# Reshaping a minibinder against a Fur family regulator

The surface this binder covers lies at the N-terminal end of a Fur family transcriptional regulator from Flammeovirgaceae. It takes in the start of the chain, the faces of neighbouring helices and the adjoining loops, mixing small hydrophobic patches with charged groups and exposed backbone. The structures and binding changes described here are all computational predictions, not experimental observations.

Target sequence: MSAQKAIKLLKEKKKRVTEPRVALLNFLMSRPKAYPLNDIVDALCVPVDRVTIYRALHTFEEIDLVVRMVDFKGVCHYMFKHDIHLDGGAHPHLRCRGCGTIICLPDLPNEYLEKLERFKIEDIYFLMEGLCPNCLPSC

Starting binder, 82 residues: SVEEEKRKALTKFRQLREAFKDLAGNFYQTEDKDLKRLLASMLKKTSMVMTKTIKKLRKHGFEDEVNQLEKMKAIIAEILKQ

Modelled complex:
């Protein structure tokens, strides 16, 4: 199922269907989570060298399939762009201090975005740090 | 550490199982010969990772997981004969 979706998406973006691209997209599309490059390399079940993965990630950034985020420690994380937003994916992310996962948060309110109409907003990078629901201390 | 090695081996096992289900399922569902060849090639590489993971699982006594991967490798071998 996921591999078929990855292949379809590559064809829609007019990109050659290759093993590294399918493996990488299949891995990233399965979760709303961001991963550093080395974690991706280690987790793939179809072995792909680091340089090939880096190049594929760069290609996917250029065609808006993947977003790159830098955490407060300067480490780059990559995730599949799960949602298409009318304004180009303006939503916050949370980095969990407990597990290190970066997850998508709900979109910024339309009322707030409307107050920004007088500006030309080209990109939004909005990272929060805290604890995800799984790492919250609760009974 | 031994506990970290065990956790990593079981995590890789679960990843391999899910990848096998997805790749093999798509192999049988498609009639596109070029796509079948791509999926078979990916399954062949997945089987190589399974071999490495079996060694780690067996080292730590995870025999059920070893047996499951061995069965998947056998199915992949049949796919590759086609």
């Amino acid at each position: 199922m996921s591999a078929q979706k990855a292949i379809k998406l590559l064809k829609e973006k007019k990109k050659r269907v290759t093993e590294p691209r399918v493996a990488l997209l299949n891995f990233l599309m399965s979760r709303p989570k961001a991963y550093p490059l080395n974690d991706i390399v280690d987790a793939l079940c179809v072995p792909v060298d680091r340089v090939t993965i880096y190049r594929a990630l760069h290609t996917f950034e250029e065609i808006d399939l993947v977003v790159r985020m830098v955490d407060f420690k300067g480490v780059c994380h990559y995730m599949f762009k799960h949602d298409i937003h009318l304004d180009g994916g303006a939503h916050p992310h949370l980095r969990c201090r407990g597990c290190g996962t970066i997850i998508c948060l709900p979109d910024l309110p339309n009322e707030y975005l409307e107050k920004l109409e007088r500006f030309k907003i080209e990109d939004i990078y909005f990272l929060m740090e805290g604890l995800c629901p799984n790492c919250l201390p609760s009974c | 550490s031994v506990e970290e090695e065990k956790r990593k081996a079981l995590t890789k096992f679960r990843q391999l199982r899910e990848a096998f289900k997805d790749l093999a399922g798509n192999f049988y569902q498609t009639e596109d010969k070029d796509l079948k060849r791509l999926l078979a090639s990916m399954l062949k590489k997945t089987s190589m990772v399974m071999t490495k993971t079996i060694k780690k699982l067996r080292k730590h006594g995870f025999e059920d997981e070893v047996n499951q991967l061995e069965k998947m490798k056998a199915i992949i071998a049949e796919i590759l004969k086609q």

At the outset, binder helix 1 runs from target Asp42, Ala43 and Cys45 to the target's N-terminus. Helix 2 lies across target Ile7, Glu19, Val22, Ala23, Val46 and Pro47. Each step mutates the reference, meaning the best design so far.

## Step 1: K12Y, Q15E, K45M

Binder Lys12 hydrogen-bonds to the backbone of target Asp42, and Gln15 rests on target Ala43. Binder Lys45 lies against target Val46 and Pro47 and forms a salt bridge with Glu19. Relative to the reference, these mutations make the predicted interaction weaker, and they are dropped. The variant has no reliable pose; losing the lysines' polar contacts is a plausible cause, but no mutation is tested alone.

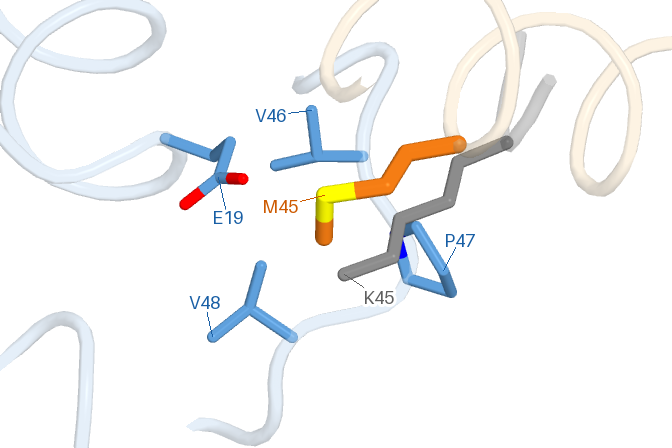
K45M beside target Glu19, Val46 and Pro47, with the old side chain gray, the new one orange and target residues blue. Dashes in these pictures mark polar contacts in a single prediction; only those that persist from model to model count as bonds in the text.

## Step 2: Q15V, L38R, M42R

Binder Gln15 touches target Ala43. On helix 2, Leu38 and Met42 both meet target Glu19, and the methionine also covers Val22, Ala23 and Val46. Given these mutations, the model would expect greatly diminished binding, so the reference stands. The binder cannot be placed with confidence. Two arginines would probably be costly to bury against so much nonpolar surface, even with a glutamate nearby.

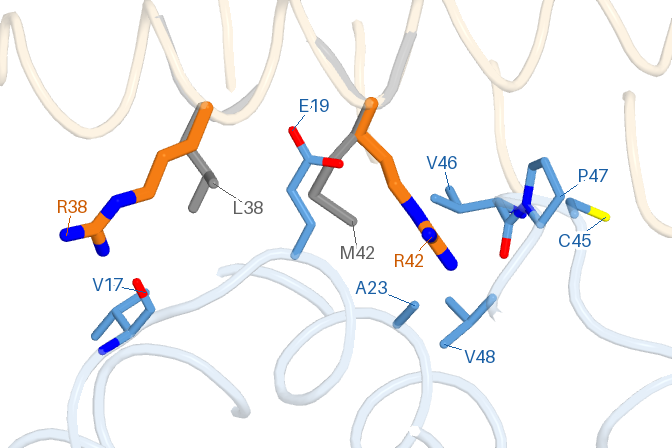
M42R and L38R laid onto the reference pose, near target Val17, Glu19, Ala23 and Val46.

## Step 3: A19E, M42S, K45Y

Binder Ala19 sits on target Cys45, Met42 covers the patch around target Val22, and Lys45 pairs with target Glu19. Consider the three replacements together, which tend to worsen predicted binding sharply and are discarded. No dependable pose emerges. Serine is likely too short for the patch, tyrosine cannot keep the salt bridge, and glutamate may crowd the cysteine; any could contribute.

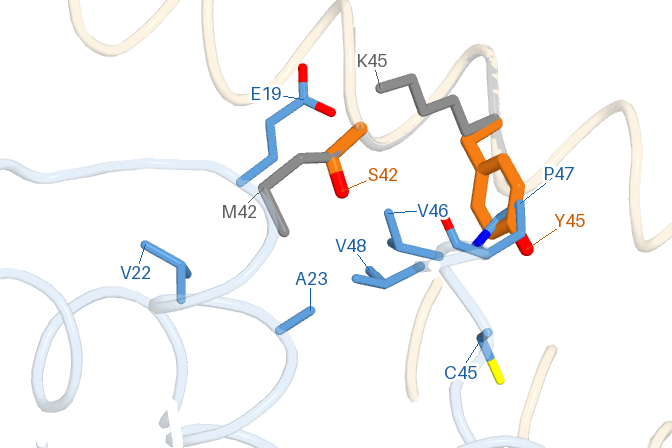
K45Y and M42S laid onto the reference pose, with target Glu19, Val22, Ala23, Val46 and Pro47.

## Step 4: L38F

Binder Leu38, on helix 2, leans against target Glu19. With L38F, the computed affinity for the target falls steeply, and leucine stays. The pose is too uncertain for contacts to explain this, though a rigid ring may be hard to accommodate in this version of the binder.

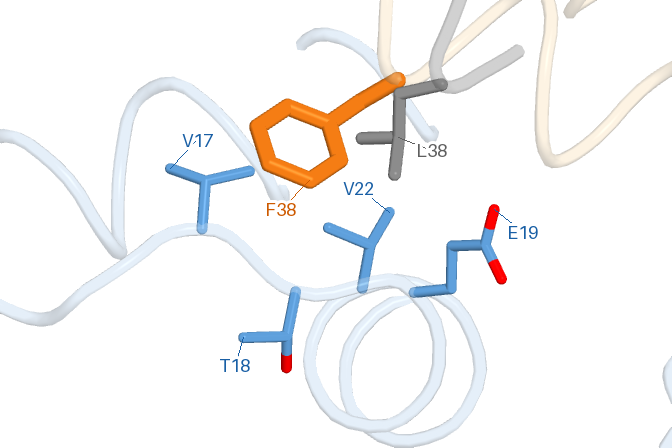
L38F with target Val17, Thr18, Glu19 and Val22.

## Step 5: L35V

Binder Leu35, early in helix 2, contacts target Ile7. As a result of L35V, predicted affinity increases, and this variant becomes the reference. Valine still reaches Ile7, while binder Glu18 gains a salt bridge with target Arg31. The shorter side chain perhaps lets the helices settle differently on the target.

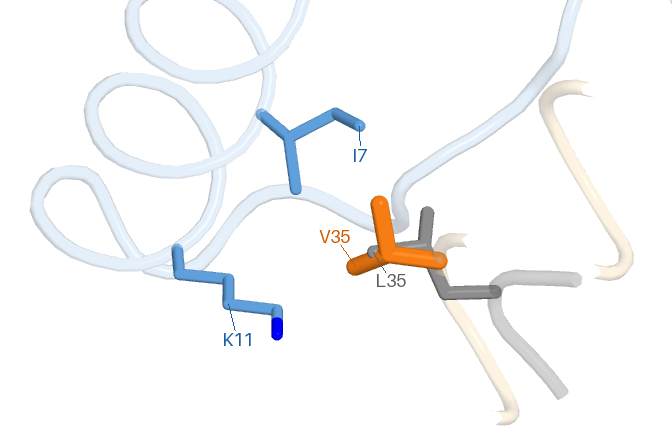
L35V with target Ile7 and Lys11.

## Step 6: N26G, L38F, T46V

Binder Asn26 lies against target Ala3 and Gln4, Leu38 meets target Glu19, and Thr46 only grazes target Cys45 and Val46. The predicted direction for binding is upward, and all three mutations are carried forward.

Phe38 now spans target Ile7, Val17, Thr18, Glu19 and Val22, and binder Val46 sits against target Cys45. Gly26 makes little contact, but binder Asp22 gains a backbone-to-backbone hydrogen bond with target Ala3, and Gln29 bonds to target Ser2. The bridge to target Arg31 is lost, as is Met42's contact with target Val46. Since L38F alone fared badly, its effect seems to depend on context. Smaller residues at binder positions 26 and 35 may permit a seating that accommodates the ring.

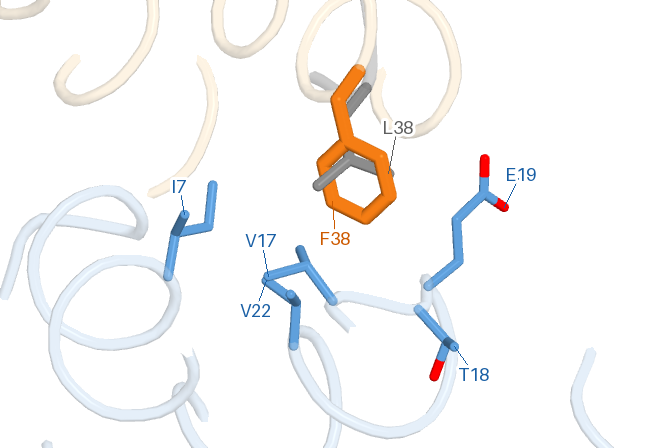
L38F with target Ile7, Val17, Thr18, Glu19 and Val22.

## Step 7: Q15N, F38D, M42H

Binder Gln15 touches target Ala43, while Phe38 and Met42 together cover the target from Ile7 across to Ala23. Against the reference, these mutations make the modelled interaction far weaker, and none is kept. Asn15 bonds to the backbone of target Ala43, Asp38 pairs with target Lys11, and His42 occupies roughly the methionine's site. The new polar contacts apparently cannot repay the lost hydrophobic cover and altered bonding at the target's N-terminus.

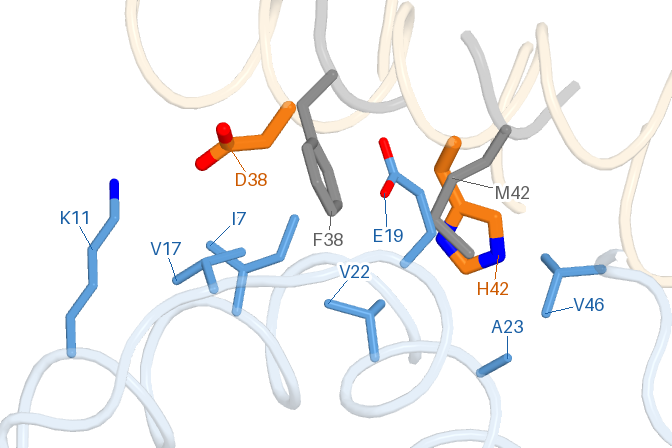
M42H and F38D with target Ile7, Lys11, Glu19, Val22 and Ala23.

## Step 8: V35S

Binder Val35 rests on target Ile7. Given V35S, the model would expect essentially unaltered binding, and valine is retained. Serine only brushes target Gln4, Ile7 and Lys11. This suggests that the earlier gain here came more from removing leucine's bulk than from valine's own packing.

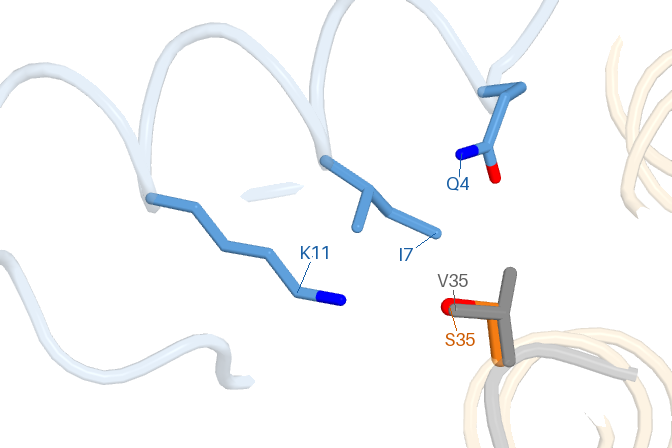
V35S with target Gln4, Ile7 and Lys11.

## Step 9: A19G

The methyl group of binder Ala19, on helix 1, meets target Cys45. Consider A19G, which tends to leave predicted binding alone, so the reference keeps alanine. Glycine scarcely reaches the cysteine, and hydrogen bonds from binder Asp22 to target Ala3 and from Gln29 to target Ser2 drop out. Neither the methyl nor those bonds appear essential.

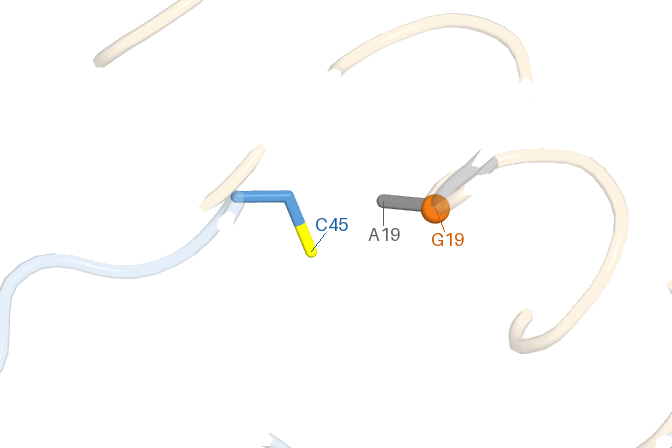
A19G with target Cys45.

## Step 10: G25N

Binder Gly25, on helix 1, makes only glancing contact with target Ser2. With G25N, the computed affinity stays about where it was, and the mutation is not adopted. Asparagine skims target Met1 and Ser2, while the backbone of binder Gly26 gains a hydrogen bond to Ser2. Position 25 probably lies too near the rim to matter much.

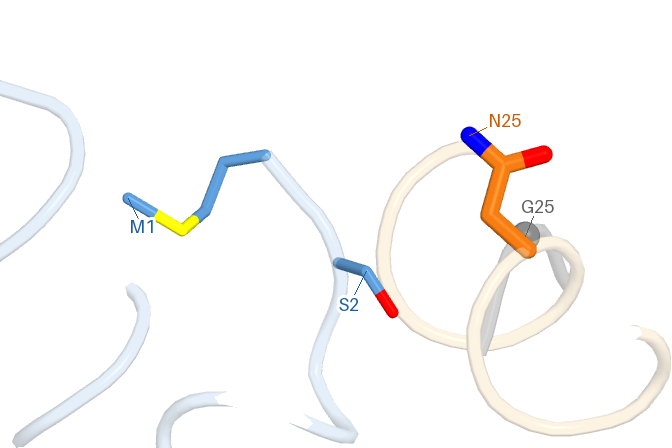
G25N with target Met1 and Ser2.

## Step 11: L16W

Binder Leu16, on helix 1, lies against target Cys45. As a result of L16W, predicted affinity decreases greatly, and leucine remains. Tryptophan still contacts the cysteine, and binder Asp32 gains a salt bridge with target Lys11. However, binder Lys12 loses a hydrogen bond to the backbone of target Leu44, and Asp22 loses its backbone bond with target Ala3 and its packing against target Asn26. The bulky indole may lever helix 1 out of position.

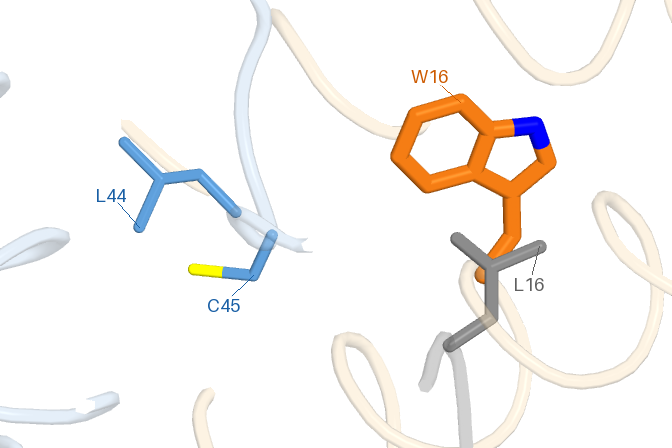
L16W with target Leu44 and Cys45.

## Step 12: T11Q, Q15E, F38M

Binder Thr11 has no consistent partner, Gln15 touches target Ala43, and Phe38 stretches from target Ile7 to Val22. For these mutations, predicted binding moves upward, and all three enter the reference.

Gln11 still lacks a steady contact, and Glu15 stays on Ala43. Met38 gives up target Ile7 but keeps Val17, Thr18, Glu19 and Val22. Binder Met42 regains target Val46, Asp32 pairs with target Lys11, and the Gly26 backbone bonds to target Ser2. Binder Lys12 loses its bond to target Leu44, and Lys45 keeps its salt bridge but no longer packs against target Glu19. Flexible methionine may fit more easily than the ring, although its contribution is not isolated.

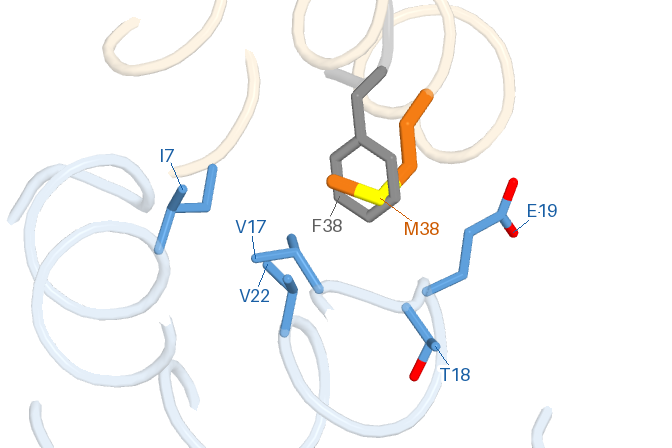
F38M with target Ile7, Val17, Thr18, Glu19 and Val22.

## Step 13: G25S, A40K, V46T

Binder Gly25 grazes target Ser2, Ala40 has no lasting target contact, and binder Val46 sits on target Cys45. Relative to the reference, the modelled interaction is neither clearly stronger nor weaker, so nothing is carried forward. Ser25 hydrogen-bonds to target Ser2, binder Gln29 picks up target Gln4, Lys40 stays free, and Thr46 makes only light contact. Small gains and losses may cancel.

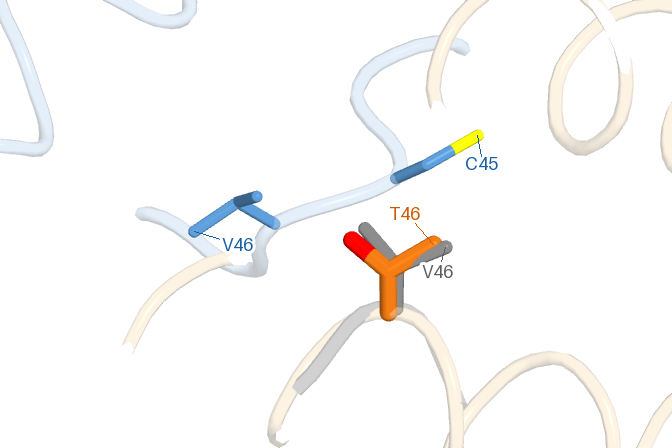
Binder V46T with target Cys45 and Val46.

## Step 14: E18L, A19L, K45Y

Binder Glu18 just reaches target Arg31, Ala19 rests on target Cys45, and Lys45 pairs with target Glu19. Given these mutations, the model would expect severely diminished binding, and they are set aside. There is no trustworthy pose to inspect. Leucine may crowd the cysteine, and tyrosine removes the charge facing Glu19, but their effects cannot be separated.

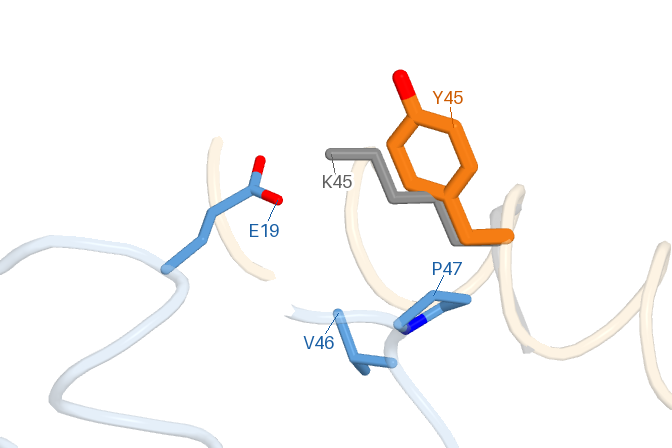
K45Y laid onto the reference pose, beside target Glu19, Val46 and Pro47.

## Step 15: D32E, V46T, Q68R

Binder Asp32, in the loop after helix 1, pairs with target Lys11. Binder Val46 contacts target Cys45, while Gln68 on helix 3 has no steady partner. Consider this trio, which tends to leave predicted binding much the same and is not kept. Glu32 preserves the salt bridge, Arg68 remains unengaged, and Thr46 loosens on the cysteine as binder Lys45 gains contact with target Val46. Such conservative swaps at the interface seem well tolerated.

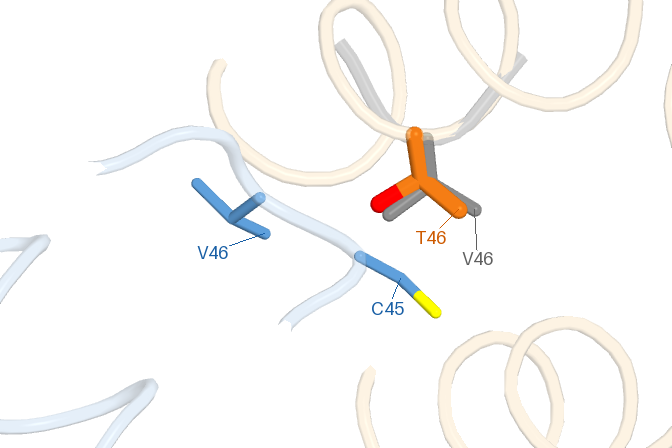
Binder V46T beside target Cys45 and Val46.

## Step 16: E15V, M38N, L39G

Binder Glu15 touches target Ala43, Met38 covers the patch around target Val17 and Val22, and Leu39 lies on target Ile7. With these mutations, the predicted affinity falls a long way, and the reference is unchanged. The pose is unresolved. Stripping two adjacent hydrophobic side chains likely costs packing, and glycine may also destabilize helix 2.

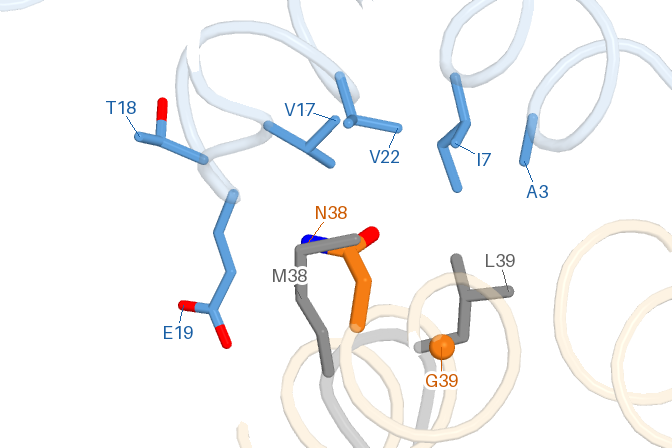
M38N and L39G with target Ile7, Val17, Thr18, Glu19 and Val22.

## What this target wants from a binder

The best design is the one from step 12, predicted to bind far better than the start. It carries T11Q, Q15E, N26G, L35V, L38M and T46V.

Final sequence: SVEEEKRKALQKFRELREAFKDLAGGFYQTEDKDVKRMLASMLKKVSMVMTKTIKKLRKHGFEDEVNQLEKMKAIIAEILKQ

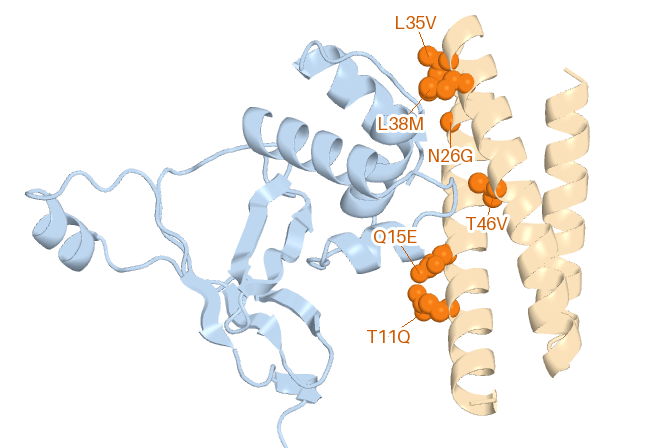
The final complex, with the target pale blue, the binder pale orange and the side chains that differ from the start as orange spheres.

The predictions favor a hydrophobic centre on binder helix 2. Met38 and Met42 cover the target around Val17, Val22 and Ala23, flanked by Leu39 on target Ile7 and Val49 on target Pro47. Every variant with a polar or charged residue at 38 or 42 fares much worse, though each carries several mutations. Phenylalanine at 38 suits one background and not another.

Around this centre, the favored design offers polar partners: Ser41 and Lys45 for target Glu19, Asp32 for target Lys11, and Lys12 for the backbone of target Asp42. Binder Asp22, Gly26 and Gln29 hydrogen-bond to the target's N-terminus. Lys45 looks worth keeping, although it is never replaced alone, and either acid appears to serve at 32.

Facing target Cys45, the predictions favor modest side chains: leucine at binder position 16, alanine or glycine at 19, and valine or threonine at 46. They also prefer something smaller than leucine at 35. They argue against tryptophan's bulk at 16, and against trading the central hydrophobic cover for extra polar contacts.